# Tuning an antibody Fv against a FeoA-like domain

The surface covered by this binder was mostly β-strand and connecting loops, with an exposed arginine, a small hydrophobic patch and scattered acidic side chains. It belonged to the ferrous iron transporter FeoA-like domain-containing protein from Cytophagales. All structures here were generated by a model, and binding effects were predicted from those interfaces rather than measured.

Target sequence: MFLNKLTYTLRLFKINLNKVQGQTKSVADMVDGETAVISGFTDDQISVKLLEMGFLPGTAVRFNFKAPFGDPVCVSVSGYDLSLRLEEAATISIFN

Starting Fv: VH: QVQLVQSGAEVKKPGASVKVSCKASGYIFTDNDLNWMRQAPGQGLEWMGWIRPNSGTATYADKFQGRVTFTLDTSISTAYMELSRLRSDDTAVYYCAREDLMGALQVNVITIWGQGTLVTVSS VL: DVVMTQSPLSLPVTLGQPASISCRSSQSLQLLPNTSNLHWYLQKPGQSPQLLIYLMSNRFSGVPDRFSGSGSGTDFTLKISRVEAEDVGVYYCMQGIRGPFTFGQGTKLEIK

Folding the sequences together gives this model.
Amino acid sequence: MFLNKLTYTLRLFKINLNKVQGQTKSVADMVDGETAVISGFTDDQISVKLLEMGFLPGTAVRFNFKAPFGDPVCVSVSGYDLSLRLEEAATISIFN
Amino acid sequence: QVQLVQSGAEVKKPGASVKVSCKASGYIFTDNDLNWMRQAPGQGLEWMGWIRPNSGTATYADKFQGRVTFTLDTSISTAYMELSRLRSDDTAVYYCAREDLMGALQVNVITIWGQGTLVTVSS
Amino acid sequence: DVVMTQSPLSLPVTLGQPASISCRSSQSLQLLPNTSNLHWYLQKPGQSPQLLIYLMSNRFSGVPDRFSGSGSGTDFTLKISRVEAEDVGVYYCMQGIRGPFTFGQGTKLEIK
């Protein structure tokens, strides 16, 4: 209870400080023509599909455009164009 | 081996249009996006937009929106830039350029440029 | 739009001496801590631009090792360790992080 609670509290505090600095971003948050590097995924089941489509951590993704209603979005990885549902794009984390 | 060969110099009057061609060779035309830039005499480089040959979609810089059109003829591996309602300050060398995937990150970078096409707009 | 600002705009250099060109962006160009979507081009007199440095610090194929690039997310430097006569021309930085893609004003390097 003691040390594990303290460790958990310190991690939670670090999470709160990171949220105040506010740097986590997904592909769904990108603007037209933007390039970013994929950092990982937030959904373990969707990530299997995304990896098979070619969304690899450590590679660049380019946001080409968003359909008129915001879904789907068109992106490029390694020069290959892919369409994603907005909810799928939201699970792809990017460095910023 | 990869080349972009542009059409020859043009002289136009204000209010006219110009269409510059850019013929690609040495690669599969639909694999790489093409960018258009211009450079007024003695001035710097200005990005005009891009066209994606695999989908035919184009993006234009806001400054040129409504005056510029990018088109393709994939059967002859050629891209075109048409600029309408020309003004004297449109006098420039116009460039097409290809993007390549560069580095371990596989980022698109403009690498291969055409030789340029001088367009002179004079009254 | 991302504004790219170069300094100096004119750079007279003695043959064999080092040269340094600065480029600053109005927004971060960072892709990773050590990598930015910032490129350097040289336009020799009467020629089209040619790529020198891509992604901040990588020399393009055929570019001599006297050229190097460095920087952060907003401040970038191109260095030439020993200027040669063939290095004369106008140097441009360019950001590729987001549209519209933009160039610096150019730095004209000439031998004095």
């Amino acid at each position: 209870m003691f040390l594990n609670k303290l460790t958990y509290t310190l991690r939670l505090f670090k999470i709160n400080l990171n949220k105040v600095q506010g740097q986590t971003k997904s592909v769904a948050d990108m603007v037209d023509g933007e390039t970013a590097v994929i950092s990982g995924f937030t959904d373990d089941q969707i990530s299997v599909k995304l990896l098979e489509m070619g969304f690899l951590p450590g590679t660049a993704v380019r946001f080409n455009f968003k359909a008129p209603f915001g879904d789907p979005v068109c992106v490029s990885v390694s020069g290959y164009d892919l369409s994603l549902r907005l909810e799928e794009a939201a699970t792809i984390s990017i460095f910023n | 081996q990869v080349q972009l060969v542009q059409s020859g110099a043009e002289v136009k009057k204000p209010g006219a249009s110009v269409k510059v061609s850019c013929k690609a060779s040495g690669y599969i035309f639909t694999d790489n996006d093409l960018n258009w830039m211009r450079q007024a005499p003695g001035q710097g480089l200005e990005w005009m937009g891009w066209i994606r040959p695999n989908s035919g979609t184009a993006t234009y810089a806001d400054k040129f929106q409504g005056r510029v059109t990018f088109t393709l003829d994939t059967s002859i591996s050629t891209a075109y830039m048409e600029l309408s309602r020309l003004r004297s300050d449109d006098t420039a060398v116009y460039y097409c350029a290809r993007e390549d995937l560069m580095g371990a990150l596989q980022v698109n970078v403009i690498t291969i440029w055409g030789q340029g096409t001088l367009v002179t707009v004079s009254s | 739009d991302v504004v790219m600002t170069q300094s100096p705009l004119s750079l007279p250099v003695t043959l064999g001496q080092p040269a340094s060109i600065s480029c600053r962006s109005s927004q971060s160009l960072q892709l990773l801590p050590n990598t930015s979507n910032l490129h350097w081009y040289l336009q020799k007199p009467g020629q089209s631009p040619q790529l020198l440095i891509y992604l901040m610090s990588n020399r393009f194929s055929g570019v001599p090792d006297r050229f190097s690039g460095s920087g952060s997310g907003t401040d970038f430097t191109l260095k030439i360790s020993r200027v040669e006569a063939e290095d004369v021309g106008v140097y441009y930085c360019m950001q590729g992080i987001r549209g519209p893609f933009t160039f610096g004003q150019g730095t004209k390097l000439e031998i004095k």

Numbering ran sequentially along each chain, without an antibody numbering scheme. Binder residues are marked VH or VL. Each trial was made on the best design so far, the incumbent, and compared with it.

At the start, VH D33 and VH E99 formed salt bridges with target R62. VH L105 and VL I97 made backbone hydrogen bonds to target A60 and T35, respectively.

## The target arginine and the hydrophobic patch

Trial 1 combined VH N108->D/VL N37->S. VH N108, in CDR-H3, had rested against target R62, while VL N37, in CDR-L1, had grazed target T35. The prediction for this pair: binding went down sharply. The variant could not be placed reliably, so contacts offered no explanation. An acid beside an arginine might look attractive, but the pair lost, and neither mutation could be blamed alone.

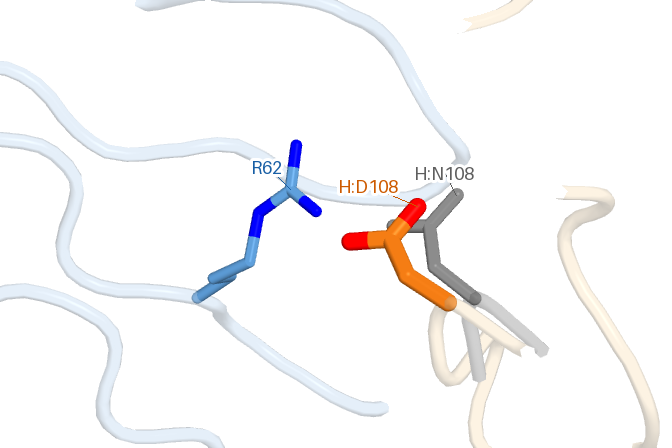
VH N108->D overlaid on the earlier pose near target R62, with the old side chain gray, the new one orange and the target residue blue. Throughout, dashed lines are the polar contacts of just the one model drawn; the text goes by what most predictions agree on, which may be fewer bonds.

Trial 2 made VL L32->Q in CDR-L1, where the leucine had lain against target V37 and F95. Relative to the incumbent, this was predicted to be a far poorer binder. No dependable pose emerged, though a polar amide was probably a bad match for two hydrophobic side chains.

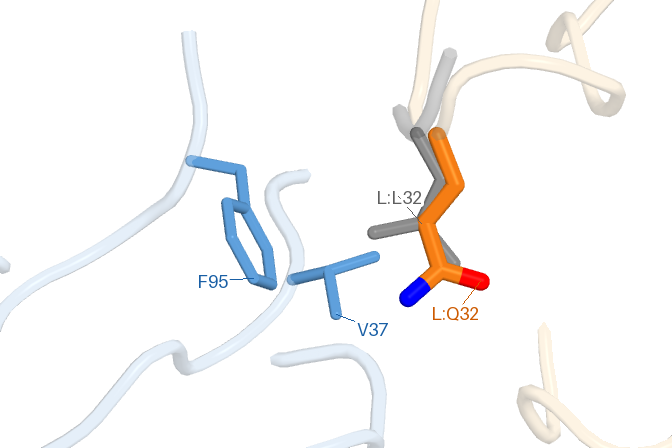
VL L32->Q with target V37 and F95.

Trial 3 changed CDR-H2 with VH W50->D/VH R52->Q. The tryptophan had leaned on target R62. The arginine had sat near that same positive charge, touched target N64 and formed a salt bridge with target D81. Put simply, the variant was expected to stick much less tightly. Its placement was uncertain, but giving up an aromatic surface and an ion pair together was a plausible cause.

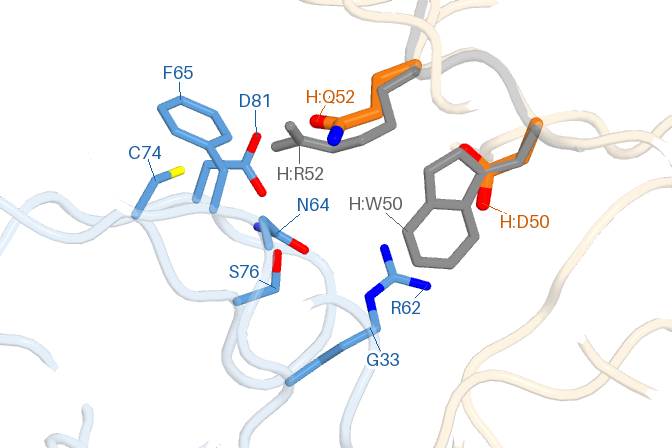
VH W50->D/VH R52->Q overlaid on the earlier pose, with target residues including R62, N64 and D81.

Trial 4 paired VH A104->E/VL L32->V. The alanine, in CDR-H3, had made no steady target contact, and the leucine had covered target V37 and F95. Of the two designs, the better predicted binder was the variant, which became the incumbent. VL V32 kept both hydrophobic contacts, VH E104 brushed target G58, and VL R98 no longer sat near the like charge of target K25. A neater hydrophobic fit or better electrostatics could have helped, but the trial did not separate the mutations.

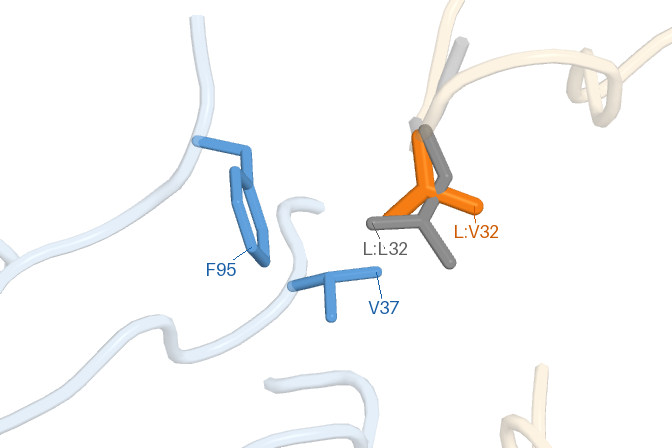
VL L32->V with target V37 and F95.

## Charged contacts at target R62, D81 and E34

Trial 5 introduced VH N108->R, replacing an asparagine that by then only skimmed target R62. If tested, it was expected to come out far behind the incumbent. The new arginine pressed against target R62, probably bringing two positive groups together without enough compensation.

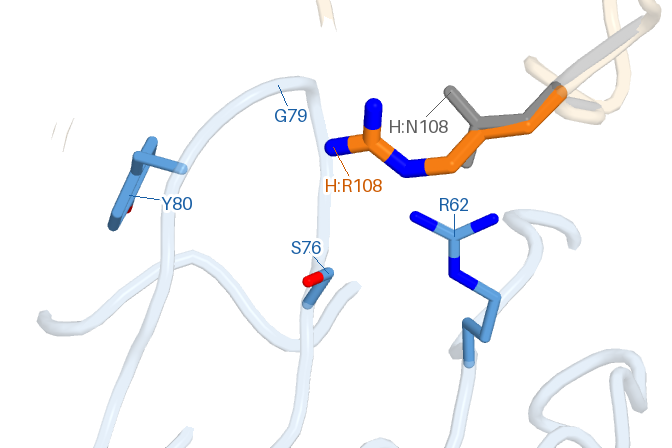
VH N108->R with target R62, S76, G79 and Y80, the old binder overlaid on the new pose.

Trial 6 made VH R52->Y/VL R98->P. VH R52 had lain near target R62, hydrogen-bonded to target S76 and paired with target D81. VL R98, in CDR-L3, had rested on target E34 in a salt bridge. The computed result: binding fell steeply. No trustworthy pose was found. Both mutations removed a salt-bridging arginine, and proline may also have distorted its loop, but their shares were unknown.

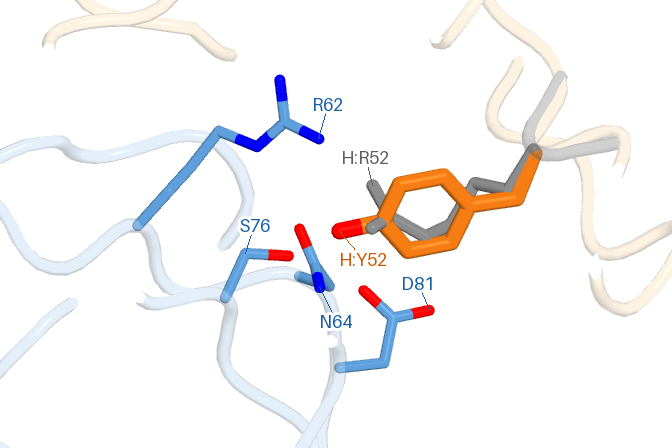
VH R52->Y overlaid on the earlier pose, with target R62, N64, S76 and D81.

Trial 7 combined VH S55->R/VL R98->Q. The serine, in CDR-H2, had just reached target D81, and the arginine had paired with target E34. Compared with the incumbent, the variant was modelled as a much poorer binder, and its pose was unresolved. Losing the charge opposite target E34 was a suspect shared with trial 6, although VL R98 was never changed alone.

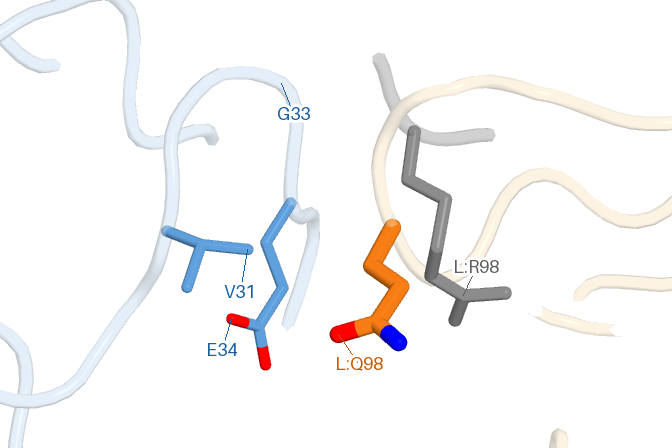
VL R98->Q with target V31, G33 and E34.

Trial 8 made VH N108->K, again replacing the asparagine in light contact with target R62. In short, this binder was predicted to stick more tightly, and it became the incumbent. The lysine lay along target R62 despite their like charges and hydrogen-bonded to target S76. VH R52 gave up its own bond to that serine and its closeness to target R62. VH W50 gained contact with target G33, and VH Q106 bonded to target S78. Since arginine had fared badly here, the benefit probably came from lysine's slender shape and reach more than from charge alone.

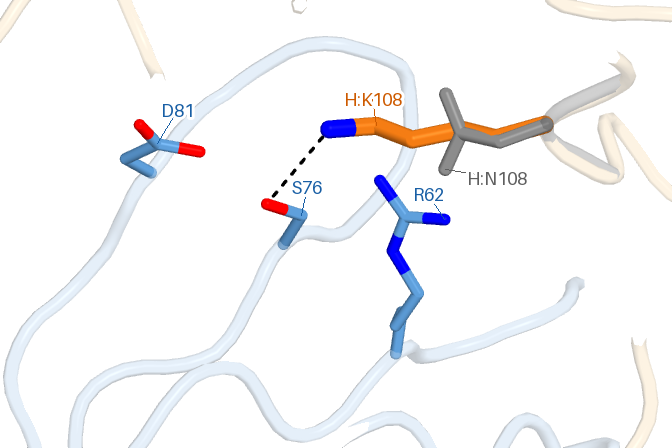
VH N108->K with target R62, S76 and D81, the old binder overlaid on the new pose.

## Along CDR-H3

Trial 9 made VH L105->G. The leucine had touched target V37 while its backbone bonded to that of target A60. Between incumbent and variant, neither was the clearly better predicted binder, so leucine stayed. Glycine kept the backbone bond, and VH V107 settled against target A60, perhaps offsetting the missing side chain.

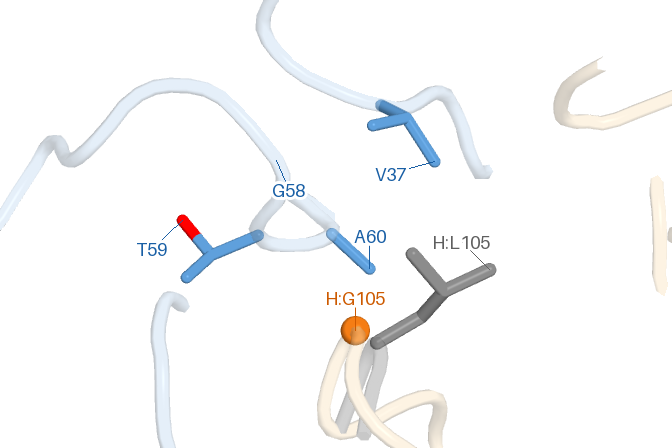
VH L105->G with target V37, G58, T59 and A60.

Trial 10 introduced VH K108->Y, replacing the lysine that flanked target R62 and bonded to target S76. In a test, it was predicted to finish well behind the incumbent. Tyrosine touched both residues but lacked the hydrogen bond, and the neighbouring changes of trial 8 were reversed. This suggested that a bulky ring could not substitute for a flexible chain ending in an amine.

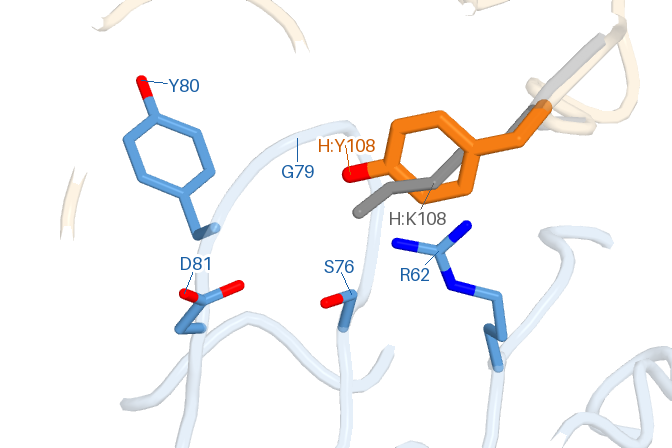
VH K108->Y with target R62, S76, G79, Y80 and D81.

Trial 11 made VH E104->W, where the glutamate had only brushed target K5 and G58. The forecast for this mutation: binding dropped a long way. Tryptophan lay against target N4 and Y8 and made a backbone hydrogen bond with target K5, while VH R52 gained a bond to target N64. These added contacts did not explain the loss. Removing a negative charge near the target lysine may have outweighed them.

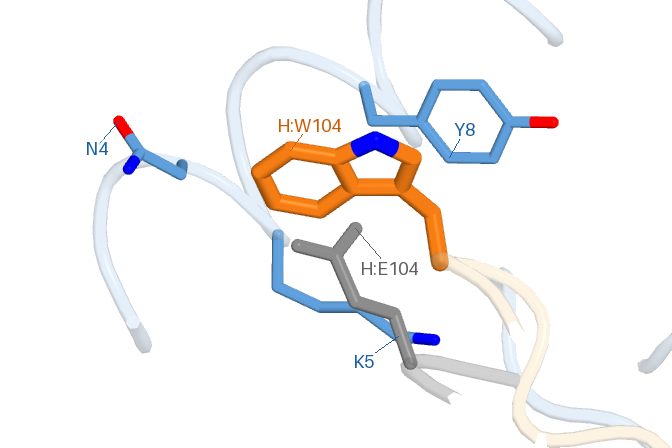
VH E104->W with target N4, K5 and Y8.

## The light-chain loops

Trial 12 made VL G96->N in CDR-L3, where glycine had made glancing contact with target G33 and T35. Relative to the incumbent, it was computed to be a roughly equivalent binder and was not kept. Asparagine touched the same residues just as lightly, and VL F101 gained contact with target G33. There seemed to be room for a side chain but little for it to do.

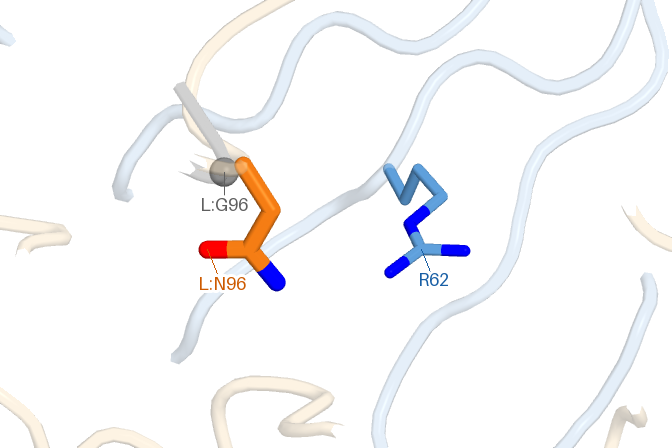
VL G96->N with target R62.

Trial 13 introduced VL V32->F at the valine resting on target V37 and F95. Put simply, the variant was predicted to hold on far less tightly. Phenylalanine reached both residues, but neighbouring VL L31 lost its contact with target V37. The ring was probably too large for a site that had accommodated leucine and valine.

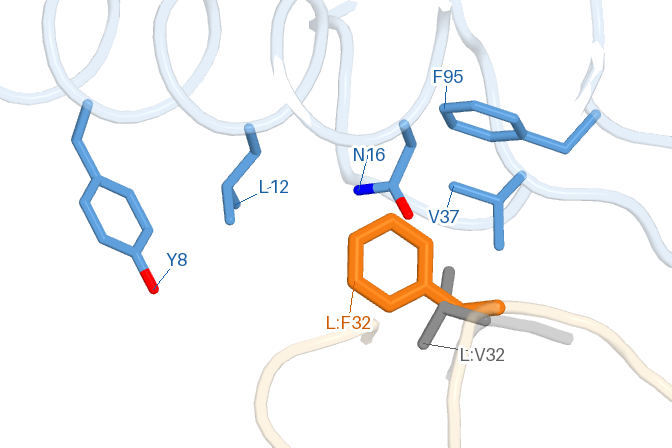
VL V32->F with target Y8, L12, N16, V37 and F95.

## Around target F65, K5 and G33

Trial 14 made VH T57->Y in CDR-H2, where threonine had sat against target F65. Of the two designs, neither was predicted to bind appreciably better, and threonine was retained. Tyrosine kept the contact, while VH W50 traded target G33 for target N64. The larger side chain apparently added little.

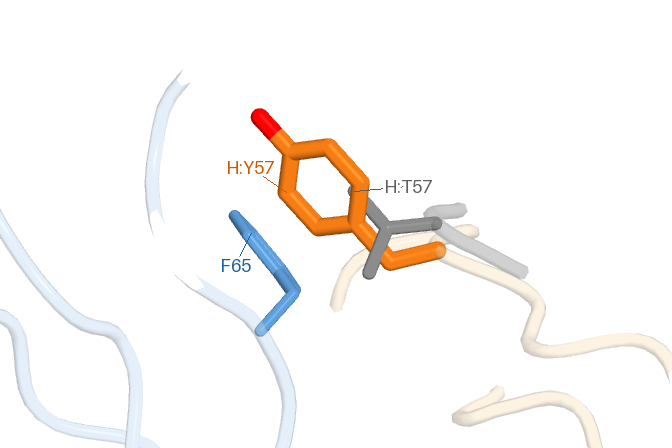
VH T57->Y with target F65.

Trial 15 made VH E104->Q at the glutamate lightly touching target K5 and G58. If tested, it was expected to trail the incumbent. Glutamine made a backbone hydrogen bond with target K5, and VH L105 gained contact with target Y8. Because glutamine has nearly the shape of glutamate without the charge, the loss supported the idea that an acid mattered here.

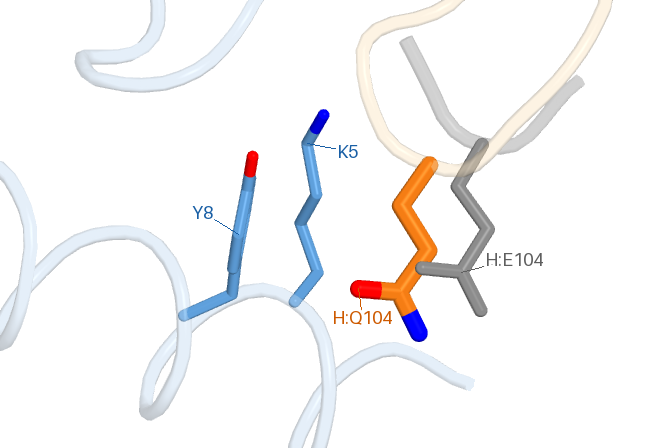
VH E104->Q with target K5 and Y8.

Trial 16 introduced VL G99->A in CDR-L3, where glycine had skimmed target D32, G33 and E34. The prediction here: binding went up, and the variant became the incumbent. Alanine nestled against target G33 and their backbones formed a hydrogen bond, although VH Q106 lost its bond to target S78. The methyl group may have both added contact and steadied the loop.

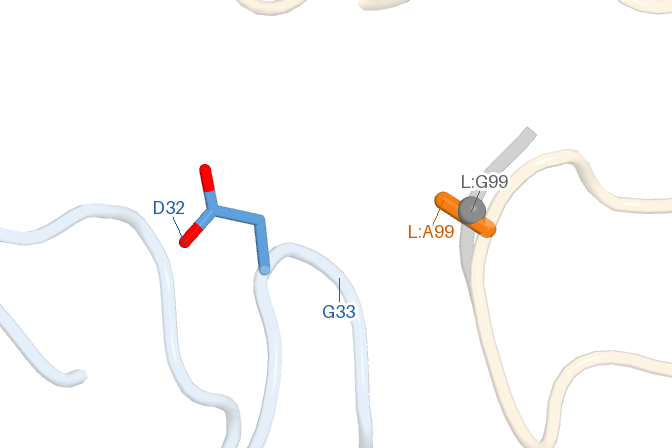
VL G99->A with target D32 and G33.

Trial 17 made VH T59->Q in CDR-H2, where threonine had grazed target N64. Against the incumbent, it was modelled as a far poorer binder. Glutamine made only faint contact with target D32 and G33. VH W50, R52 and L101 lost their packing against target R62, N64 and G79, respectively, and VH R52 moved back near target R62, bonding to target S76. The longer side chain seemed to have unsettled the surrounding interface.

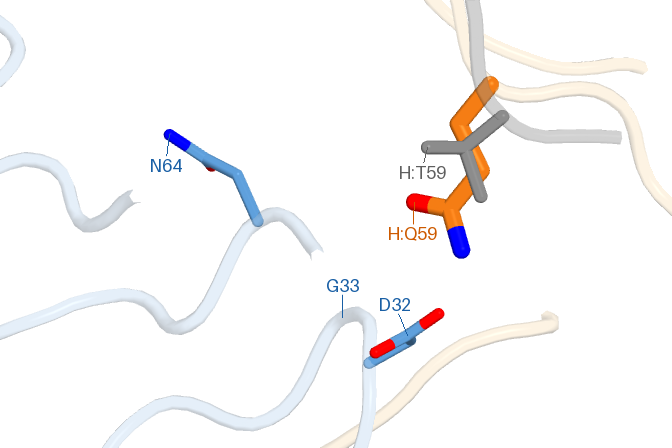
VH T59->Q with target D32, G33 and N64.

## The whole interface

The best design overall came from trial 16 and carried VH A104->E/VH N108->K/VL L32->V/VL G99->A. It was predicted to bind far better than the start, and its interface was modelled with confidence.

Final Fv: VH: QVQLVQSGAEVKKPGASVKVSCKASGYIFTDNDLNWMRQAPGQGLEWMGWIRPNSGTATYADKFQGRVTFTLDTSISTAYMELSRLRSDDTAVYYCAREDLMGELQVKVITIWGQGTLVTVSS VL: DVVMTQSPLSLPVTLGQPASISCRSSQSLQLVPNTSNLHWYLQKPGQSPQLLIYLMSNRFSGVPDRFSGSGSGTDFTLKISRVEAEDVGVYYCMQGIRAPFTFGQGTKLEIK

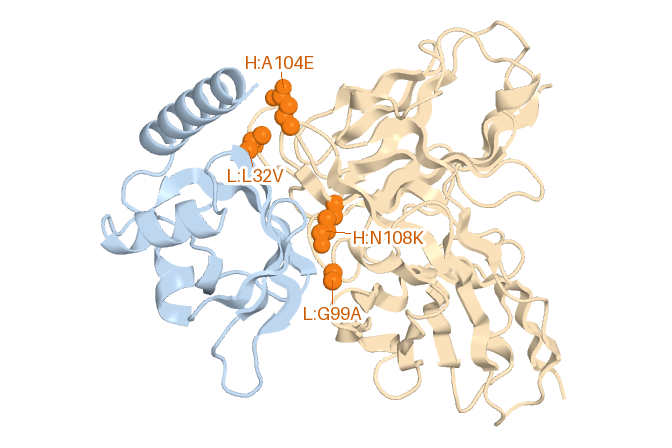
The final complex, with the target pale blue, the binder pale orange and side chains differing from the start as orange spheres.

The predictions favored a binder that surrounded target R62 with the acids VH D33 and E99, the ring of VH W50, and a lysine at VH 108 reaching target S76. On target V37 and F95 they favored a modest aliphatic side chain at VL 32, and near target K5 an acid at VH 104. Backbone hydrogen bonds from VH L105, VL I97 and VL A99 held target A60, T35 and G33. The salt bridge from VL R98 to target E34 looked worth keeping, though that residue, like VH W50 and R52, was only changed in double mutants.

The substitutions tried at VH 57, VH 105 and VL 96 made little predicted difference. The predictions argued against glutamine or phenylalanine at VL 32, arginine or tyrosine at VH 108, neutral replacements for VH E104, and glutamine at VH 59.